A nanobody against an HxlR-type helix-turn-helix protein

The nanobody covers a mostly helical surface of an HTH hxlR-type domain-containing protein from the Terrabacteria group, where a nonpolar patch is bordered by polar and charged side chains. All structures and outcomes here come from computational prediction and assessment of the interface, not from measurement.

Target sequence: MADRHTRVTVNGTSSQEGDCEPDSNVCGLRDVLDRIGDTWSVLVIIQLRLHGRRRFGQLLRSVEGISQRMLTVTLRRLQRDGLISRTVLDTSPPQVEYALTGTGESLTVVLRQLVDWATDNRESIAAARRRWDRGADTPTHSL

Starting binder: QVQLQESGGGLVQAGGSLRLSCAASGNYDRDYGTGWYRQAPGKEREFVAAIKGDGRTKYADSVKGRFTISRDNAKNTVYLQMNSLKPEDTAVYYCASGLGFYWGQGTQVTVSS

Numbering is sequential along each chain and follows no antibody scheme. The target's patch includes Ile46, Leu50, Leu111 and Val115. The binder's CDR3 loop lies against it, while CDR1 reaches target Thr119 and Arg122, and CDR2 faces a target loop carrying Glu64. Every mutation is in the binder, and each variant is compared with its parent, the best design so far.

1. What does Gly100→Asn do in CDR3? It is predicted to boost binding, and the variant becomes the parent. The glycine backbone hydrogen-bonds to target Arg49, whereas asparagine loses that bond and brushes target Ile46, Arg49 and Leu50. A side chain may begin to fill space over the patch, though such light contacts hardly explain the gain.

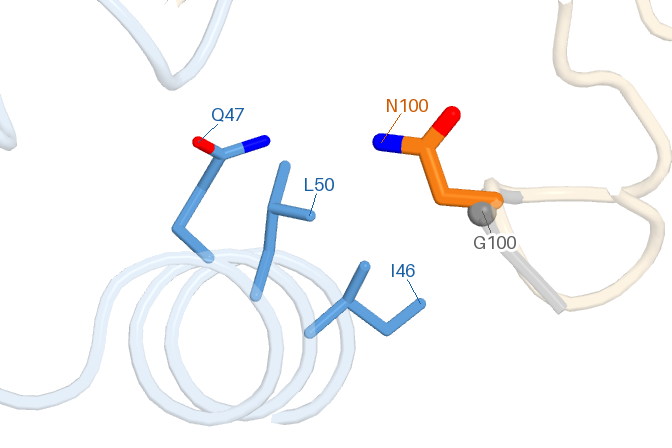
Gly100→Asn with target Ile46, Gln47 and Leu50; close-ups show the old side chain in gray, the new one in orange and target residues in blue. In every panel, a dashed line is a polar contact in that particular model; some don't hold up in repeat predictions, and the text doesn't count them.

2. How does Tyr28→Glu + Gly98→Val + Phe101→Met fare? Predicted affinity falls sharply, so the parent stays. Binder Tyr28 and Gly98 only graze the target, but Phe101 in CDR3 nestles among target Ile46, Arg49, Leu111, Arg112 and Val115. The variant cannot be placed reliably. Losing the aromatic ring is a plausible cause, although the other mutations may contribute.

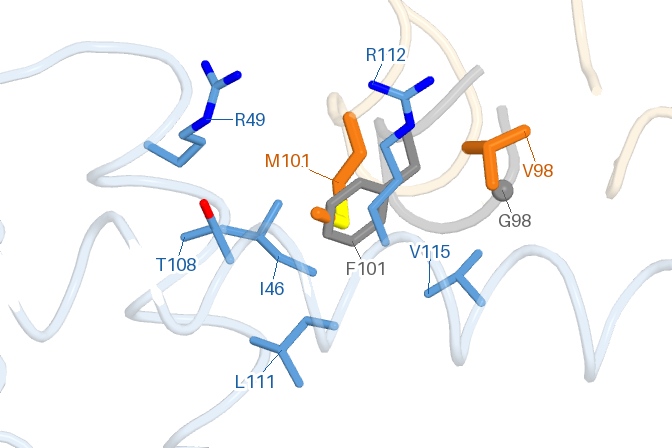
Phe101→Met + Gly98→Val with target Ile46, Arg49, Leu111, Arg112 and Val115.

3. What follows from Asn27→Leu + Lys52→Arg + Arg56→His? The predicted effect is strongly negative, and the set is dropped. In the parent, CDR1's Asn27 rests against target Thr119, while in CDR2 Lys52 forms a salt bridge with target Glu64 and Arg56 skims it. The variant has no dependable binding geometry, so the damage cannot be traced to either loop.

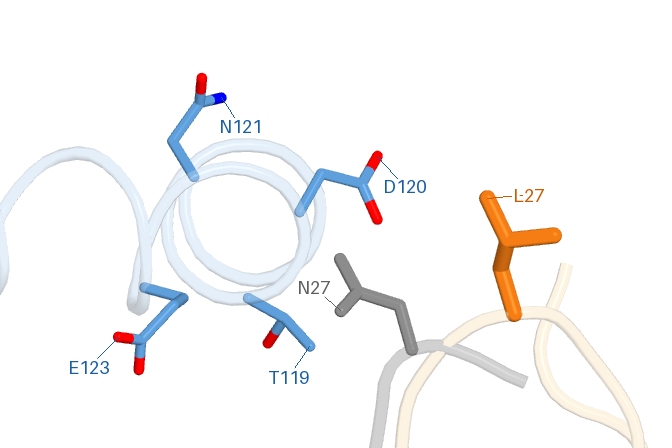
Asn27→Leu with target Thr119, Asp120, Asn121 and Glu123.

4. What about Tyr32→Phe in CDR1? It is predicted to be neutral and is not carried forward. Removing the hydroxyl removes a hydrogen bond to target Thr119, but binder Phe32 and Leu99 both gain contact with target Val115. Either the bond is worth little or the new nonpolar packing makes up for it.

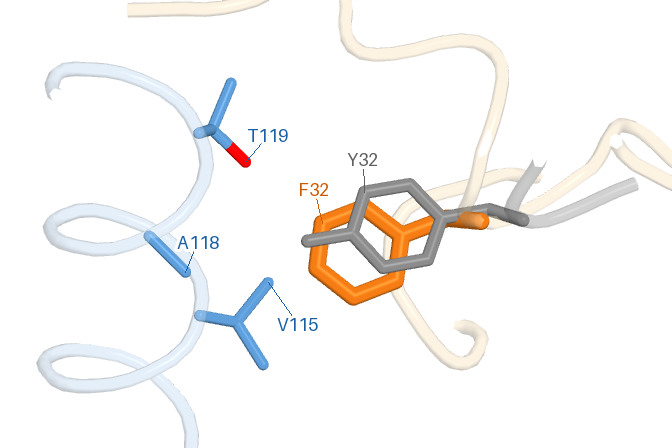
Tyr32→Phe with target Val115, Ala118 and Thr119.

5. How does the binder respond to Asp29→Val + Gly98→Leu + Tyr102→Ile? The combination is predicted to diminish binding, and the parent stands. Binder Asp29 pairs with the positive charge of target Arg122, and Gly98 lies near target Val115. Tyr102 in CDR3 covers target Val115 and Thr119, with hydrogen bonds to both and to target Asp116. The variant's placement is uncertain, but valine and isoleucine side chains cannot supply those polar interactions, which may explain the loss.

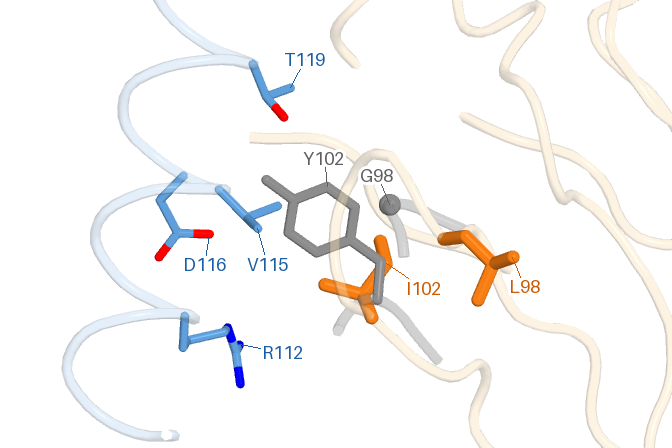
Tyr102→Ile + Gly98→Leu, overlaid on the parent's pose, with target Arg112, Val115, Asp116 and Thr119.

6. What comes of Lys52→Ile + Asn100→Asp + Tyr102→Met? It is predicted to be highly deleterious and is set aside. No convincing complex emerges. The mutations remove the binder's lysine partner for target Glu64, put a negative charge where Asn100 meets the nonpolar patch, and take away the ring and hydroxyl of binder Tyr102. Any of these could be costly.

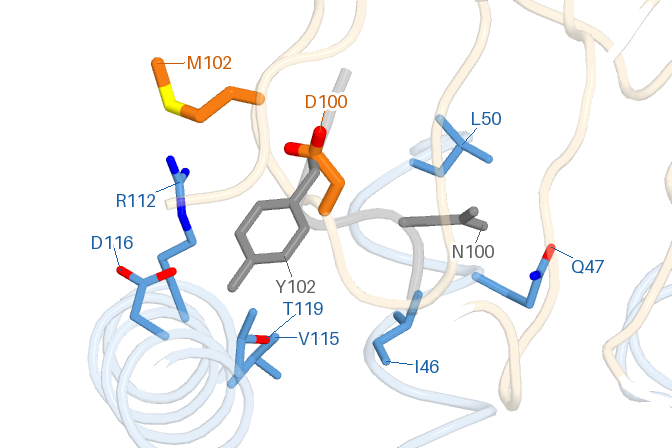
Tyr102→Met + Asn100→Asp, overlaid on the parent's pose, with target Ile46, Leu50, Val115, Asp116 and Thr119.

7. What happens with Tyr28→Phe + Asp29→Phe + Asn100→Leu? Predicted affinity rises, making this the new parent. Binder Leu100 settles against target Ile46, which asparagine only brushes, and Phe28 trades a glancing contact with target Arg122 for packing against target Thr119. Binder Phe29 gives up the salt bridge and finds no lasting partner. Elsewhere, binder Asp31, Tyr32 and Leu99 gain packing against target Arg122, Thr119 and Val115 respectively, while binder Arg45 loses a backbone hydrogen bond to target His51. Better packing probably outweighs the lost polar bonds, but no single mutation can take the credit.

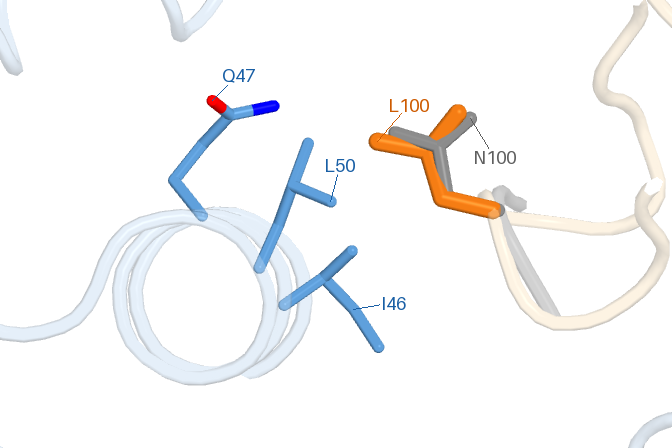
Asn100→Leu with target Ile46, Gln47 and Leu50.

8. How does Tyr32→Ser + Gly53→Ser + Lys58→Arg compare? The predicted effect is positive, and all three mutations are carried forward. In CDR2, Lys58 hydrogen-bonds to the backbone of target Arg61, whereas Arg58 lies against target Glu64 and forms a salt bridge with it. Neither serine holds a contact, so binder position 32 lets go of target Thr119. Binder Asn27 gains a hydrogen bond to target Glu123 and Phe28 reaches target Arg122, which binder Asp31 largely releases. Binder Phe101 also loses a backbone bond to target Arg112. The gain may come from the new charge pair, the rearranged CDR1 contacts, or both.

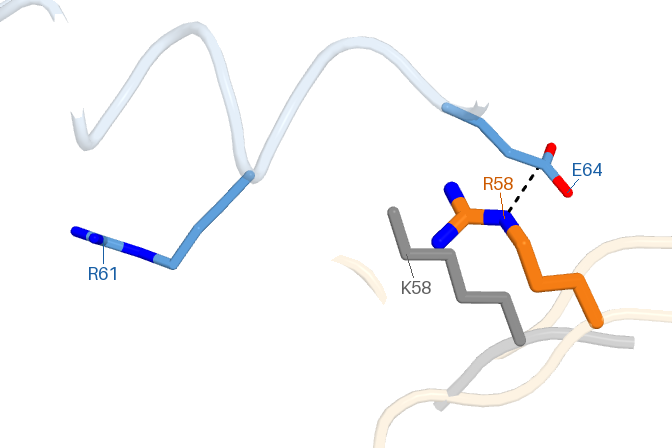
Lys58→Arg with target Arg61 and Glu64.

9. What does restoring starting residues with Phe28→Tyr + Ser32→Tyr + Arg58→Lys do? Predicted affinity falls, and the parent is kept. Binder Tyr28 holds target Thr119 but not Arg122. Binder Lys58 still touches target Glu64, yet exchanges the salt bridge for a bond to the backbone of target Arg61. Binder Tyr32 and Asp31 regain their bonds to target Thr119 and Arg122, which apparently do not repay the losses.

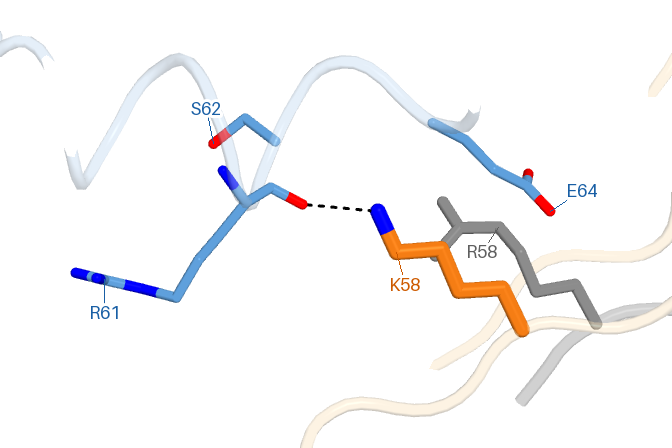
Arg58→Lys with target Arg61, Ser62 and Glu64.

10. Where does Arg58→Gln + Gly98→Tyr + Leu99→Met lead? It is predicted to diminish binding greatly and is discarded. Glutamine lacks the charge to pair with target Glu64, and binder Gly98 and Leu99 sit by target Val115, where a bulky tyrosine might crowd CDR3. With no trustworthy model of the complex, both explanations remain tentative.

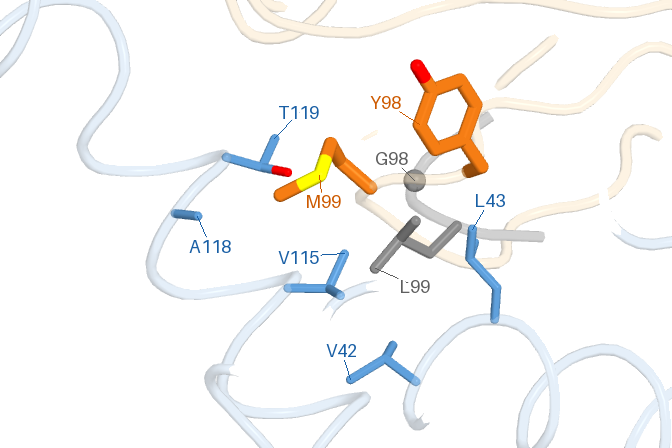
Gly98→Tyr + Leu99→Met, overlaid on the parent's pose, with target Val42, Leu43, Val115, Ala118 and Thr119.

11. What is the effect of Leu100→Ile? Predicted affinity drops steeply, so leucine stays. Binder Leu100 presses against target Ile46, and its backbone hydrogen-bonds to target Arg49; the isoleucine variant finds no reliable fit. Because the two residues match in size and are similarly nonpolar, this lone mutation points to shape. Isoleucine branches next to the backbone, which may distort CDR3 or clash with the target.

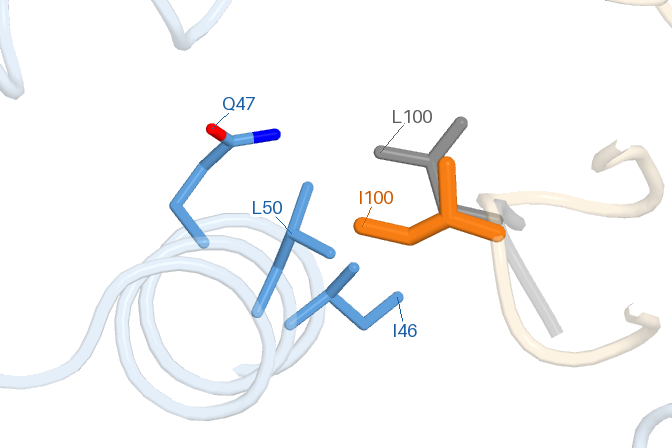
Leu100→Ile with target Ile46, Gln47 and Leu50.

12. How does Asn27→Arg + Arg30→Gly + Phe101→Lys turn out? The predicted effect is severely negative, leaving the parent in place. Binder Asn27 hydrogen-bonds to target Arg122 and Glu123, and binder Arg30 just reaches the latter. The new contacts are unresolved, but lysine would bring a charge into the largely nonpolar site of binder Phe101, and the new arginine might repel target Arg122.

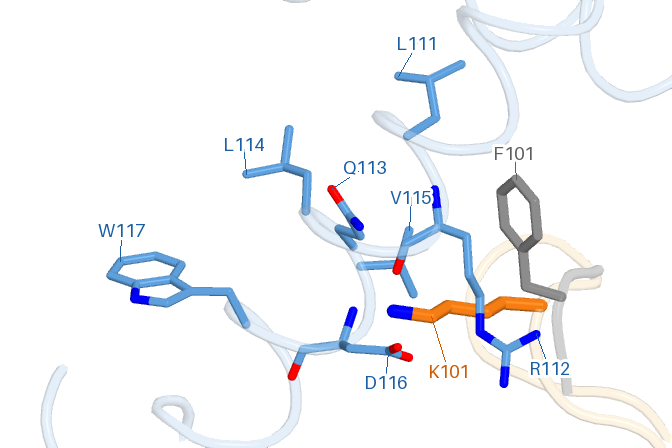
Phe101→Lys, overlaid on the parent's pose, with target Leu111, Arg112, Val115 and Asp116.

13. And Asn27→Leu + Leu99→Val + Phe101→Tyr? This set is predicted to be strongly deleterious and is not kept. Its position on the target is unclear. Leucine cannot make side-chain hydrogen bonds to target Arg122 or Glu123, valine has less reach toward target Val115, and tyrosine adds a hydroxyl near target Ile46 and Leu111. Each might contribute.

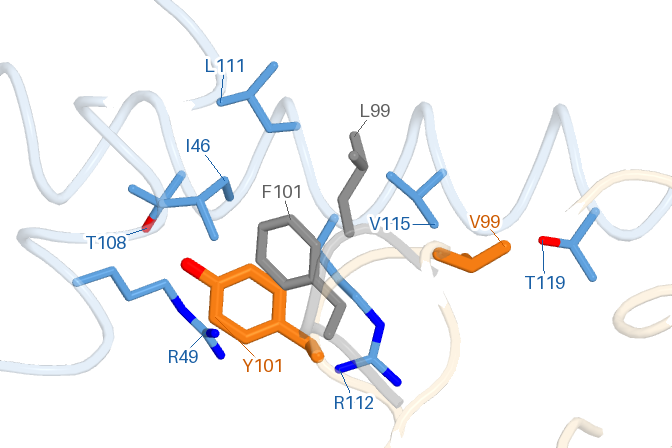
Phe101→Tyr + Leu99→Val, overlaid on the parent's pose, with target Ile46, Arg49, Leu111, Arg112 and Val115.

14. What results from Phe28→Tyr + Leu99→Ile + Tyr102→Ile? A large fall in predicted affinity leaves the parent unchanged. Binder Phe28 lies on target Thr119 and Arg122, Leu99 meets target Val115, and Tyr102 combines packing with hydrogen bonds to target Asp116 and Thr119. The variant lacks a credible bound arrangement. It shares Tyr102→Ile with variant 5, which casts suspicion on that mutation without isolating it.

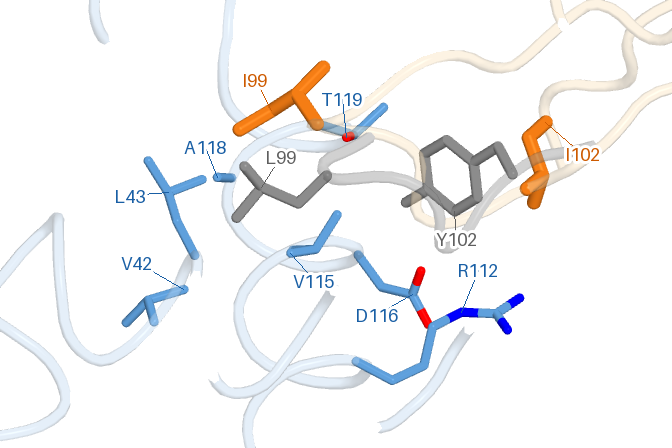
Tyr102→Ile + Leu99→Ile, overlaid on the parent's pose, with target Val42, Arg112, Val115, Asp116 and Thr119.

15. What does Asp31→Gly + Lys52→Glu + Leu99→Tyr bring? It is predicted to diminish binding substantially, and the parent remains. Binder position 99 shifts from target Val115 to Ile46, position 52 loses its faint contact with target Glu64, and position 31 still grazes target Arg122. Binder Tyr102 gains packing against target Asp116, but binder Phe28 and Arg58 lose theirs against target Arg122 and Glu64. The larger ring may displace the binder, and the new glutamate may repel target Glu64.

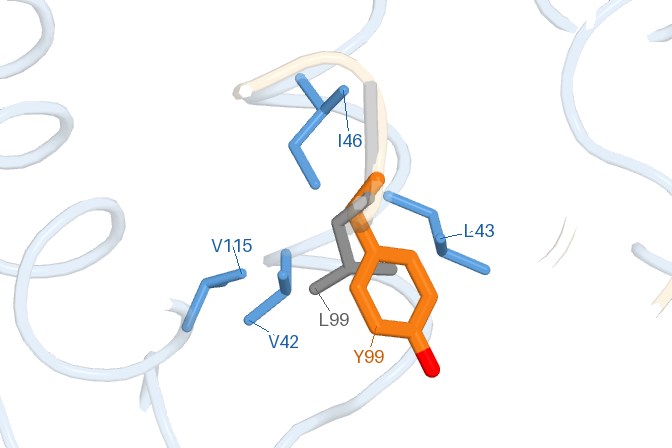
Leu99→Tyr with target Val42, Leu43, Ile46 and Val115.

16. How does Asp31→Ser + Leu99→Ile + Leu100→Met perform? Predicted affinity falls far below that of the parent, which is retained. Binder Asp31 has only a marginal contact with target Arg122, whereas the leucines sit against target Val115 and Ile46. Reshaping that pair seems the likelier cause, although the variant is too poorly placed to show it.

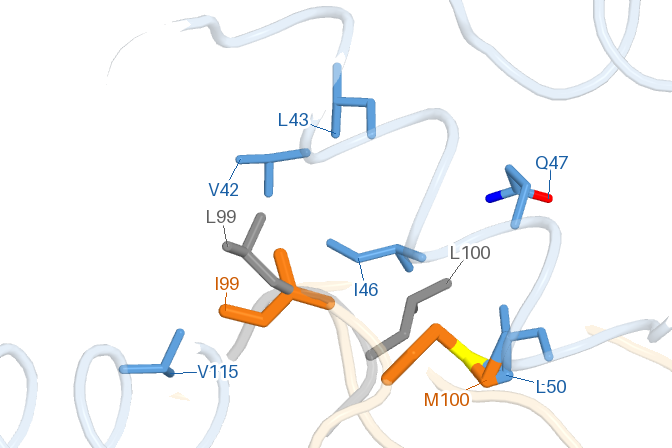
Leu100→Met + Leu99→Ile with target Val42, Leu43, Ile46, Leu50 and Val115.

The best design overall is variant 8, which differs from the start by Tyr28→Phe + Asp29→Phe + Tyr32→Ser + Gly53→Ser + Lys58→Arg + Gly100→Leu. Its predicted binding is far better than the starting binder's, and its interface is modelled with moderate confidence.

Final binder: QVQLQESGGGLVQAGGSLRLSCAASGNFFRDSGTGWYRQAPGKEREFVAAIKSDGRTRYADSVKGRFTISRDNAKNTVYLQMNSLKPEDTAVYYCASGLLFYWGQGTQVTVSS

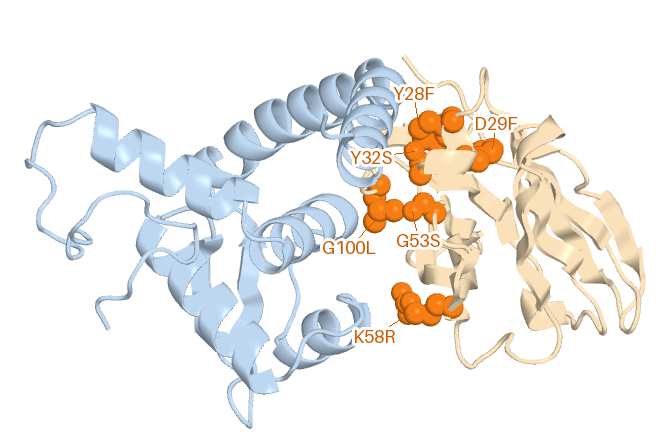
The whole final complex, with the target in pale blue, the binder in pale orange and side chains that differ from the start as orange spheres.

The predictions favor a binder whose CDR3 fits the nonpolar patch closely: Leu99 on target Val115, Leu100 on target Ile46, and Phe101 among target Ile46, Arg49, Leu111, Arg112 and Val115. Binder Tyr102 adds a ring for packing and hydrogen bonds to target Asp116 and Thr119, while framework Trp103 covers target Leu50.

Around this core, they favor binder Arg58 opposite target Glu64, a nonpolar ring at binder position 28 against target Thr119 and Arg122, and a polar Asn27 bonding to target Arg122 and Glu123. Framework Glu44 pairs with target Arg54, though no variant tests it. The starting polar bonds of binder Asp29 and Tyr32 appear dispensable.

The clearest thing to avoid in the binder is isoleucine at position 100. The predictions also disfavor replacing Leu99, Phe101 or Tyr102, enlarging Gly98, placing charge on the patch, and removing positive charge from CDR2, though that evidence comes only from combined mutations. On this surface, a nonpolar side chain appears to need a matching shape as well.